# Editing a minibinder against the copper resistance protein CopC

The target is the copper resistance protein CopC from Alphaproteobacteria.

Target sequence: MHHMKVVCLLLGLALIPARCQAGTILITEQEASLPNGRAGATSRGITRGPSVELVQPAEAAHSPVHFQVRFQAFGGNKIDLDTLRVSYLKSPEVDLMPRLMRFVQRSGIDIPDAEIPPGEHSFRIEVSDSEGRTRSSILVFKVVP

Starting binder sequence: NLRREFEYYYMMLMYQFRKQVMAELRRKGLGDGRAARRIYKKERKSKRAEIERMALEELAANQ

Backbone model:
Amino acid sequence: MHHMKVVCLLLGLALIPARCQAGTILITEQEASLPNGRAGATSRGITRGPSVELVQPAEAAHSPVHFQVRFQAFGGNKIDLDTLRVSYLKSPEVDLMPRLMRFVQRSGIDIPDAEIPPGEHSFRIEVSDSEGRTRSSILVFKVVP
Amino acid sequence: NLRREFEYYYMMLMYQFRKQVMAELRRKGLGDGRAARRIYKKERKSKRAEIERMALEELAANQ
Repeated sequence: MHHMKVVCLLLGLALIPARCQAGTILITEQEASLPNGRAGATSRGITRGPSVELVQPAEAAHSPVHFQVRFQAFGGNKIDLDTLRVSYLKSPEVDLMPRLMRFVQRSGIDIPDAEIPPGEHSFRIEVSDSEGRTRSSILVFKVVP
Repeated sequence: NLRREFEYYYMMLMYQFRKQVMAELRRKGLGDGRAARRIYKKERKSKRAEIERMALEELAANQ
């Protein structure tokens, strides 16, 4: 309720970093610099659960990366998107769901131009089908400068 | 596309709900193992219709 608010608003707008407005930042440099986390055990159900496949990138890619994951349910089941969890395997783990949700469909995740720093990156993706069968997979790829 | 926007709001709300439930279960000492996931699945099923209605309200508010 003071005259200082007007000045702070103008300066605040001028100081907003542009990096938050550049493409789809999937992993920040700060997050990539975190210590590596534990991968944990992948889970395989006794019955056939859904498949989770990293379609792109293959082994190494330049940023921005076409980040594409395919889900496939079997036996007439459907993927239960309410169960989807995607984590970046650092210490602490980074929950990627808030930044990924707009790119999620029942068929998978598709980010055409994901910005990811150079280095090796590991992700855990967990998802269940309509019968409650769960798959937890570790996906790894490298980004080169 | 209204269906894609609805699915986004629904997923966002369900994600927040899961975080709240799992955090409460951890506080009760149940962790995030089989028992905790089973309880969460029951809570999710009971809340699904309410969260769907909330997602429709968010969609309408953002037209």

All structures here are computer models, and every outcome is predicted from their interfaces rather than measured.

## 1. Position 37

What happens on changing the binder's arginine 37 to threonine?

Prediction: The mutant ranks about the same, so the starting design remains the baseline. Arg37, on the second helix, only grazes the target's Glu126, and threonine makes no lasting contact. The binder shifts, and its Arg48 replaces Arg44 in a salt bridge to the target's Asp80.

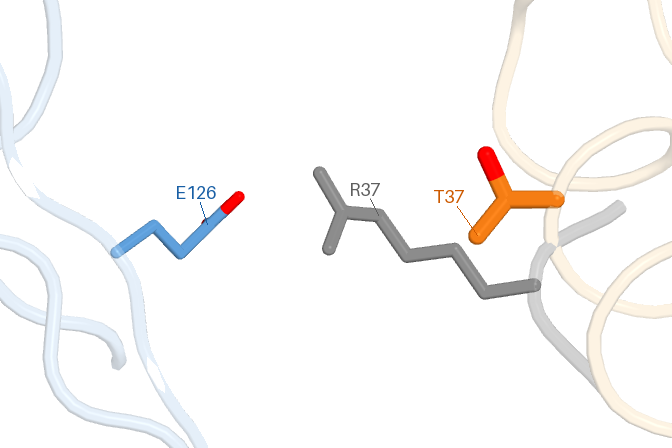
Arginine 37 to threonine near Glu126, with the old side chain gray, the new one orange and target residues blue. These views use one predicted model apiece and draw its polar contacts as dashes; some don't hold up in repeat predictions, and the text doesn't count them.

## 2. Position 4

How does arginine 4 to tryptophan fare?

Prediction: It ranks worse and is dropped. Arg4, on the first helix, brushes the target's Val104 and Gln105. Tryptophan lies against the target's Ala18 and Arg102 and hydrogen-bonds to the latter's backbone. The binder also moves, touching the target's Leu10, so the new contacts may come at the price of a poorer overall placement.

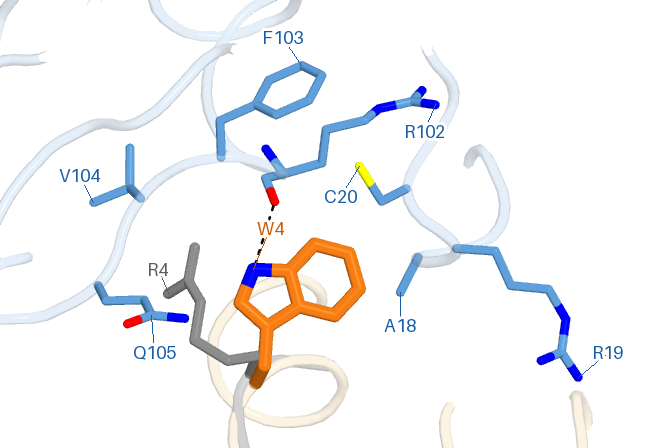
Arginine 4 to tryptophan near the target's Ala18 and Arg102 to Gln105, with the old binder overlaid on the new pose.

## 3. Positions 8 and 44

What about tyrosine 8 to glutamate with arginine 44 to lysine?

Prediction: The pair ranks worse, leaving the baseline unchanged. Tyr8 normally rests on the target's Met101 and Arg102, while Arg44 pairs with Asp80 and leans on Asp82. The mutant cannot be placed reliably. Losing the aromatic ring is a plausible cause, but lysine may contribute too.

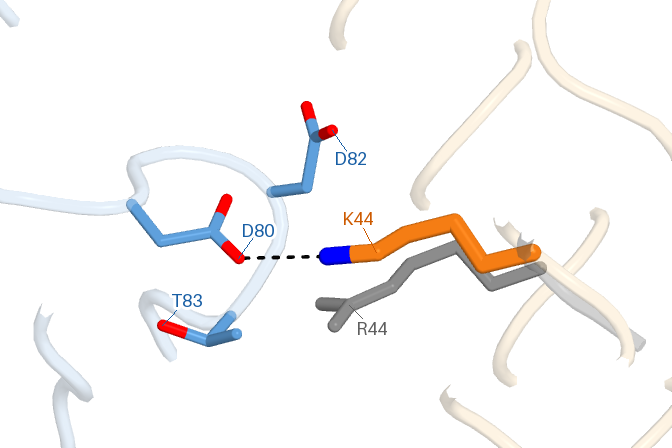
Arginine 44 to lysine beside the target's Asp80, Asp82 and Thr83.

## 4. Position 47

What is the effect of lysine 47 to tyrosine?

Prediction: This mutant ranks worse and is set aside. Lys47, on the second helix, has no regular partner. Tyrosine meets the target's Val7 in a shifted pose, and the binder's Gln16 meets the target's Ile16. These contacts lie outside the original site and apparently offer no net benefit.

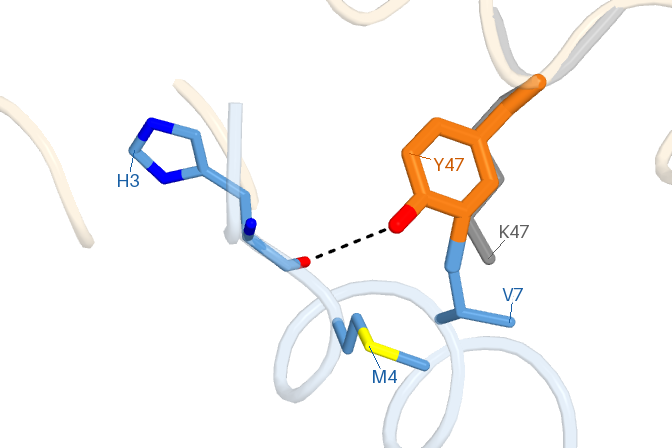
Lysine 47 to tyrosine near the target's His3, Met4 and Val7, with the old binder overlaid on the new pose.

## 5. Position 15

Where does tyrosine 15 to leucine leave the design?

Prediction: It ranks far worse, and the baseline stands. Tyr15, on the first helix, hydrogen-bonds to the target's Asp95 and nestles against that residue, Met97, Pro98 and Met101. With leucine, no dependable binding arrangement emerges. Leucine lacks both the ring and the hydroxyl, and either could matter.

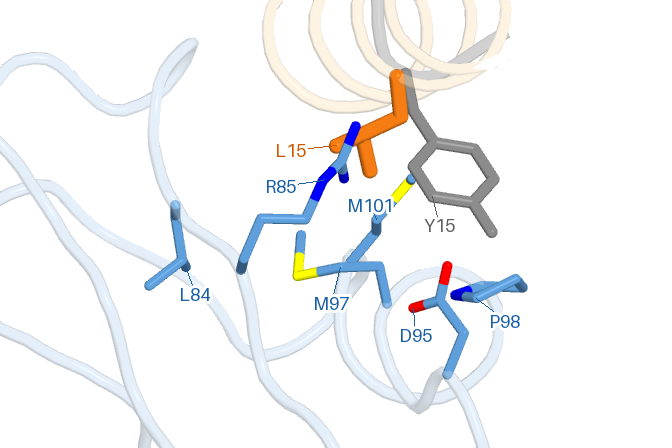
Tyrosine 15 to leucine among the target's Asp95, Met97, Pro98 and Met101, with the mutant overlaid on the earlier pose.

## 6. Position 39

How does isoleucine 39 to leucine compare?

Prediction: The ranking is essentially unchanged, and the edit is not kept. Neither side chain holds a contact with the target from this spot on the second helix. A shift brings the binder's Arg3 near the target's like-charged Arg106, with no evident cost.

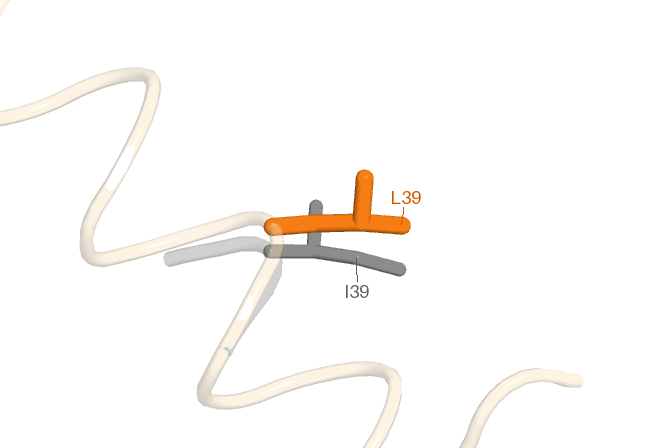
Isoleucine 39 to leucine, with no target residue near enough to draw.

## 7. Positions 15 and 37

What follows from tyrosine 15 to phenylalanine plus arginine 37 to glutamine?

Prediction: The mutant ranks far worse and is discarded. Its placement on the target is uncertain. Phenylalanine keeps the ring but cannot hydrogen-bond to the target's Asp95. Since Arg37 hardly reaches the target and has tolerated threonine, the missing hydroxyl is the likelier cause, though the pair cannot prove it.

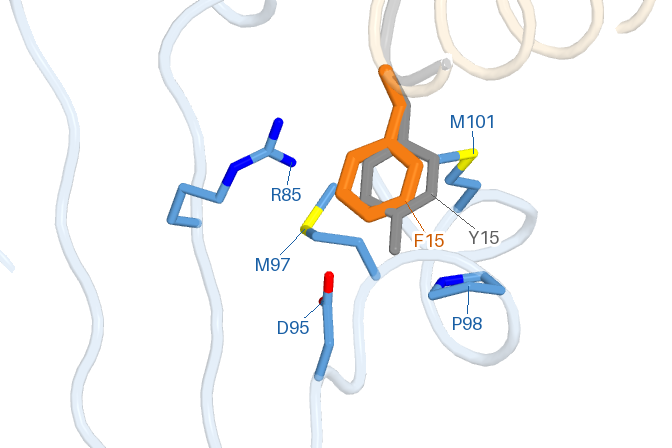
Tyrosine 15 to phenylalanine near the target's Asp95, Met97, Pro98 and Met101, with the mutant overlaid on the earlier pose.

## 8. Positions 37 and 40

What comes of arginine 37 to isoleucine with tyrosine 40 to arginine?

Prediction: They rank level with the baseline, which stays. The original second-helix residues only skim the target's Glu126 and Asp82, respectively. The pose shifts and neither replacement finds a steady partner, suggesting that both positions are peripheral.

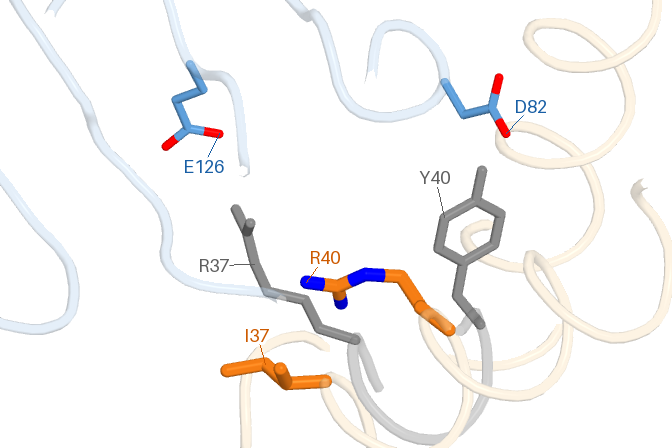
Arginine 37 to isoleucine and tyrosine 40 to arginine, with the target's Glu126 and Asp82.

## 9. Position 18

What does arginine 18 to isoleucine do?

Prediction: It ranks much the same and is not adopted. Arg18, on the first helix, lies against the target's Arg85, putting like charges together. Isoleucine removes that repulsion but also most of the contact, and the effects may cancel. In the shifted pose, the binder's Arg48 again takes over the target's Asp80 from Arg44.

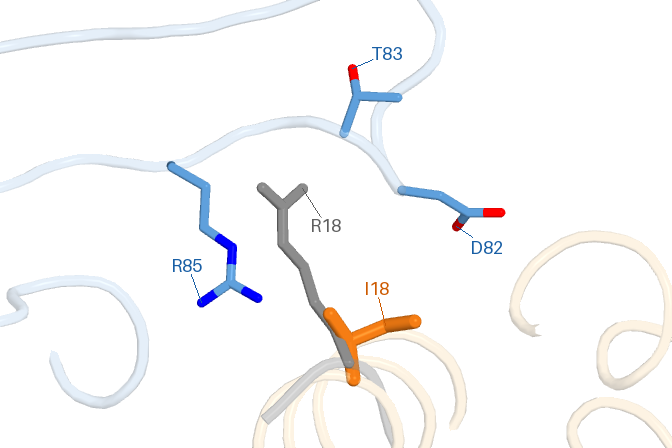
Arginine 18 to isoleucine near the target's Asp82, Thr83 and Arg85.

## 10. Position 11

How does methionine 11 to leucine turn out?

Prediction: The mutant ranks better and becomes the baseline. Met11, on the first helix, sits against the target's Met101 and Val104. As the binder shifts, leucine keeps Val104 and trades Met101 for Leu81. Its branched, less flexible side chain probably fits this hydrophobic patch more snugly.

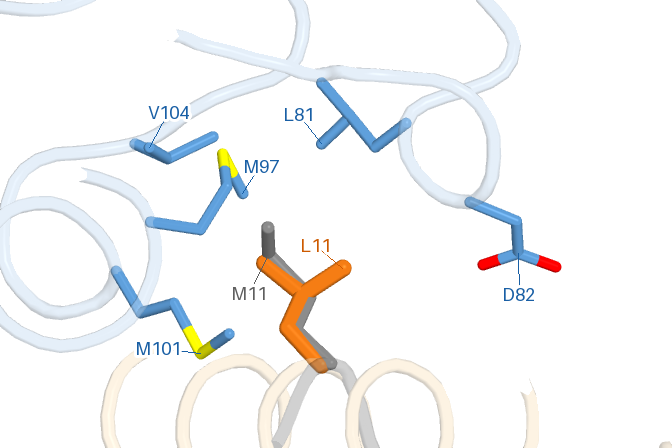
Methionine 11 to leucine among the target's Leu81, Met97, Met101 and Val104.

## 11. Positions 4 and 8

What about arginine 4 to phenylalanine together with tyrosine 8 to glutamine?

Prediction: The combination ranks far worse, so the Leu11 baseline remains. In that baseline, Arg4 hydrogen-bonds to the target's Gln105 and the backbone of Arg102, while Tyr8 covers Met101 and Arg102. The mutant has no trustworthy pose. Phenylalanine's side chain cannot form those bonds and glutamine lacks a ring, so either edit could be responsible.

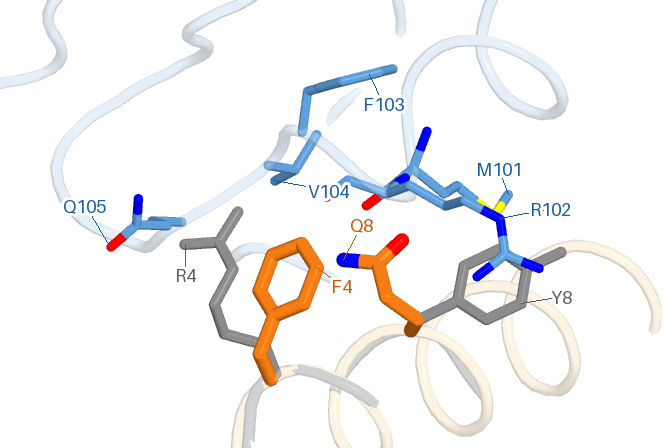
Arginine 4 to phenylalanine and tyrosine 8 to glutamine beside the target's Met101 to Gln105, with the mutant overlaid on the earlier pose.

## 12. Position 15

How does tyrosine 15 to histidine perform?

Prediction: It ranks worse, and tyrosine stays. Histidine preserves the hydrogen bond to the target's Asp95 and the contacts with Met97 and Met101, but no longer packs against Pro98 or Asp95. The drop is milder than in the leucine and phenylalanine mutants, suggesting that this site rewards both a hydrogen-bond donor and a large ring.

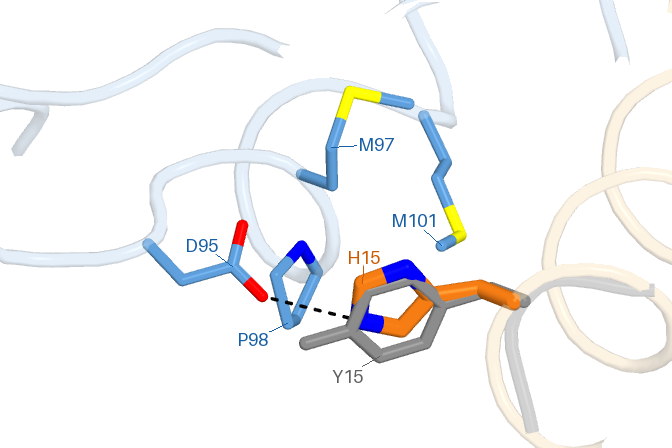
Tyrosine 15 to histidine among the target's Asp95, Met97, Pro98 and Met101.

## 13. Position 48

What results from arginine 48 to histidine?

Prediction: The design ranks worse, so Arg48 is retained. From the second helix, it forms a salt bridge with the target's Asp82, which the shorter, mostly uncharged histidine loses. The binder shifts and its Arg44 picks up Asp82, apparently without making up the difference.

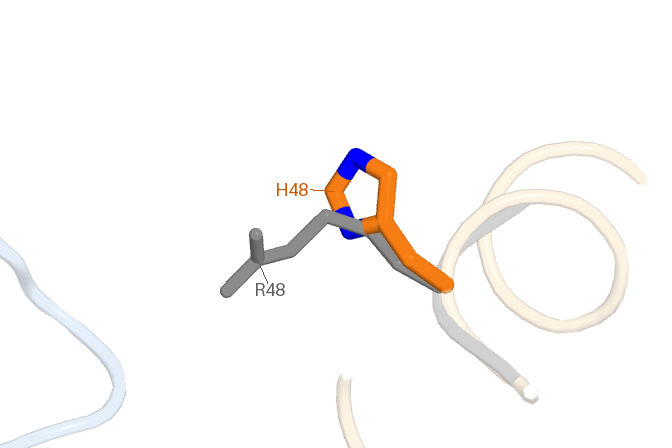
Arginine 48 to histidine, with the old binder overlaid on the new pose and no target residue near enough to draw.

## 14. Positions 18 and 44

How do arginine 18 to tyrosine and arginine 44 to methionine fare together?

Prediction: They rank worse, and neither is kept. Tyr18 rests on the target's Arg85 without charge repulsion, and the binder's Lys19 gains a salt bridge to the target's Asp95. Met44, however, gives up the bridge to Asp80 and only brushes Asp82 and Arg85. Less positive charge beside the aspartates may explain the decline, but the edits are not separated.

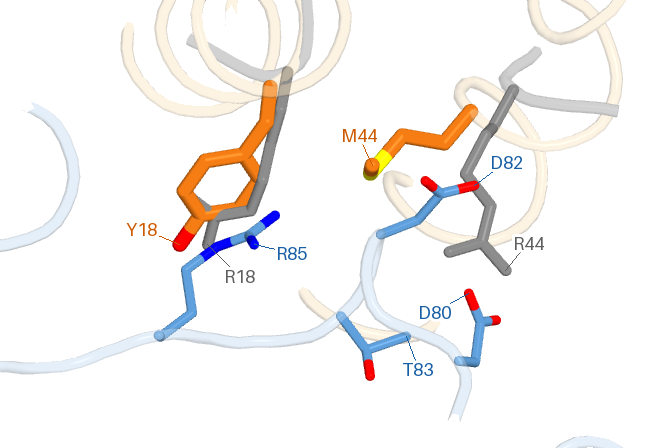
Arginine 18 to tyrosine and arginine 44 to methionine near the target's Asp80, Asp82 and Arg85.

## 15. Positions 8 and 18

What happens with tyrosine 8 to glutamate and arginine 18 to glutamate?

Prediction: This mutant ranks worse and is passed over. Glu18 turns the repulsion with the target's Arg85 into a salt bridge. Meanwhile, Glu8 keeps the target's Arg102 but loses Met101, and the binder's Arg44 lets go of Asp80. These losses may outweigh the new bridge, whose own value is unknown.

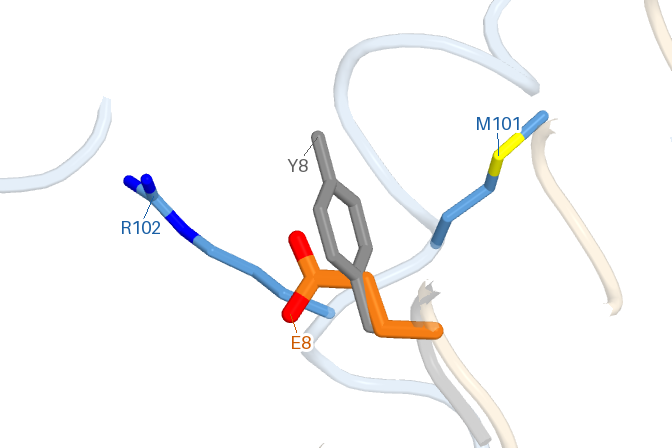
Tyrosine 8 to glutamate beside the target's Met101 and Arg102.

## 16. Position 7

What is the outcome of glutamate 7 to leucine?

Prediction: The mutant ranks far better and is the new baseline, carrying both Leu7 and Leu11. Glu7 has no consistent target contact, whereas leucine settles against the target's Leu81. One helical turn from Leu11, it probably extends the same hydrophobic contact, a job poorly suited to a charged side chain.

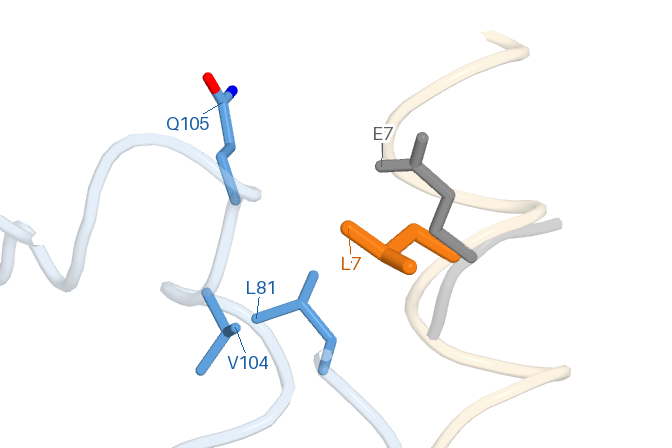
Glutamate 7 to leucine near the target's Leu81, Val104 and Gln105.

## 17. Positions 14 and 40

How does methionine 14 to leucine with tyrosine 40 to leucine compare?

Prediction: The ranking hardly moves, and the baseline is kept. On the first helix, Leu14 rests on the target's Asp82 as methionine does. Leu40 loses tyrosine's faint contact with Asp82 and Arg85, while the binder's Arg44 gains a salt bridge to Asp82. Both positions appear tolerant.

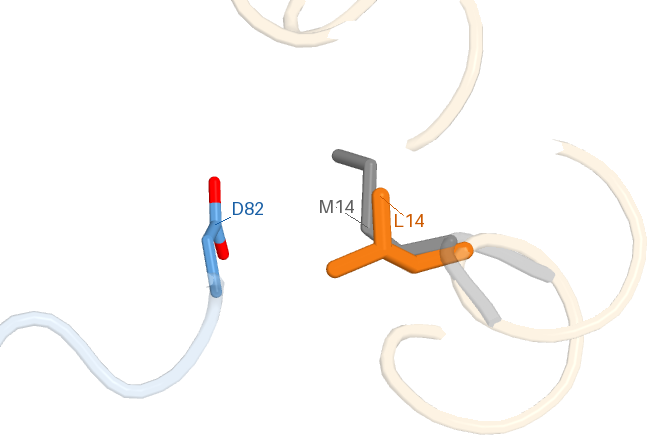
Methionine 14 to leucine beside the target's Asp82.

## 18. Positions 10 and 13

What follows from tyrosine 10 to arginine and leucine 13 to phenylalanine?

Prediction: The pair ranks better, and both first-helix edits enter the baseline. Arg10 replaces tyrosine's hydrogen bond and packing against the target's Asp82 with a salt bridge. Position 13 has no steady target contact before or after. The binder's Arg48 adds a bridge to Asp80 and Leu7 reaches Gln105, while its Met12 and Arg44 stop packing on Met101 and Asp82, respectively. Better charge pairing is a plausible reason, but neither edit is tested alone.

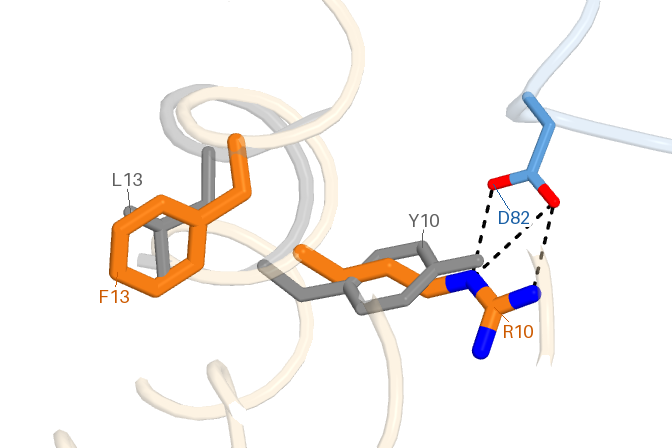
Tyrosine 10 to arginine and leucine 13 to phenylalanine, with the target's Asp82.

## What does this target want from a binder?

The best design carries Leu7, Arg10, Leu11 and Phe13. It ranks far better than the start, and its interface is predicted with confidence.

Final binder sequence: NLRREFLYYRLMFMYQFRKQVMAELRRKGLGDGRAARRIYKKERKSKRAEIERMALEELAANQ

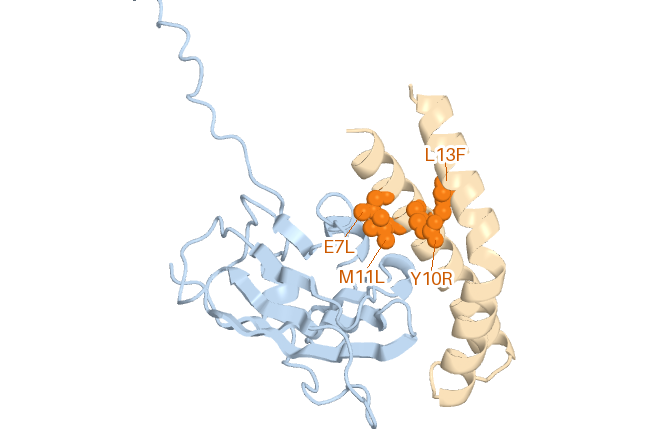
The final complex, with the target pale blue, the binder pale orange and the side chains that differ from the start as orange spheres.

The predictions favor a first helix that presents leucines at positions 7 and 11 to the target's hydrophobic patch of Leu81, Met101 and Val104. They favor tyrosine at 15, bonding to Asp95 and lying against Met97, Pro98 and Met101. Tyr8 over the target's Met101 and Arg102 also looks worth keeping, though it is only ever changed alongside another residue, as does Arg4 beside Gln105.

The target's Asp80 and Asp82 appear to want long, positively charged partners, supplied here by the binder's Arg48 and Arg10. Binder positions 14, 37, 39 and 40 look permissive, and relieving the repulsion between Arg18 and the target's Arg85 brings no demonstrated gain.

The predictions argue against replacing Tyr15, putting histidine at 48, or adding aromatic bulk at 4 or 47, where new contacts outside the main site come with worse rankings.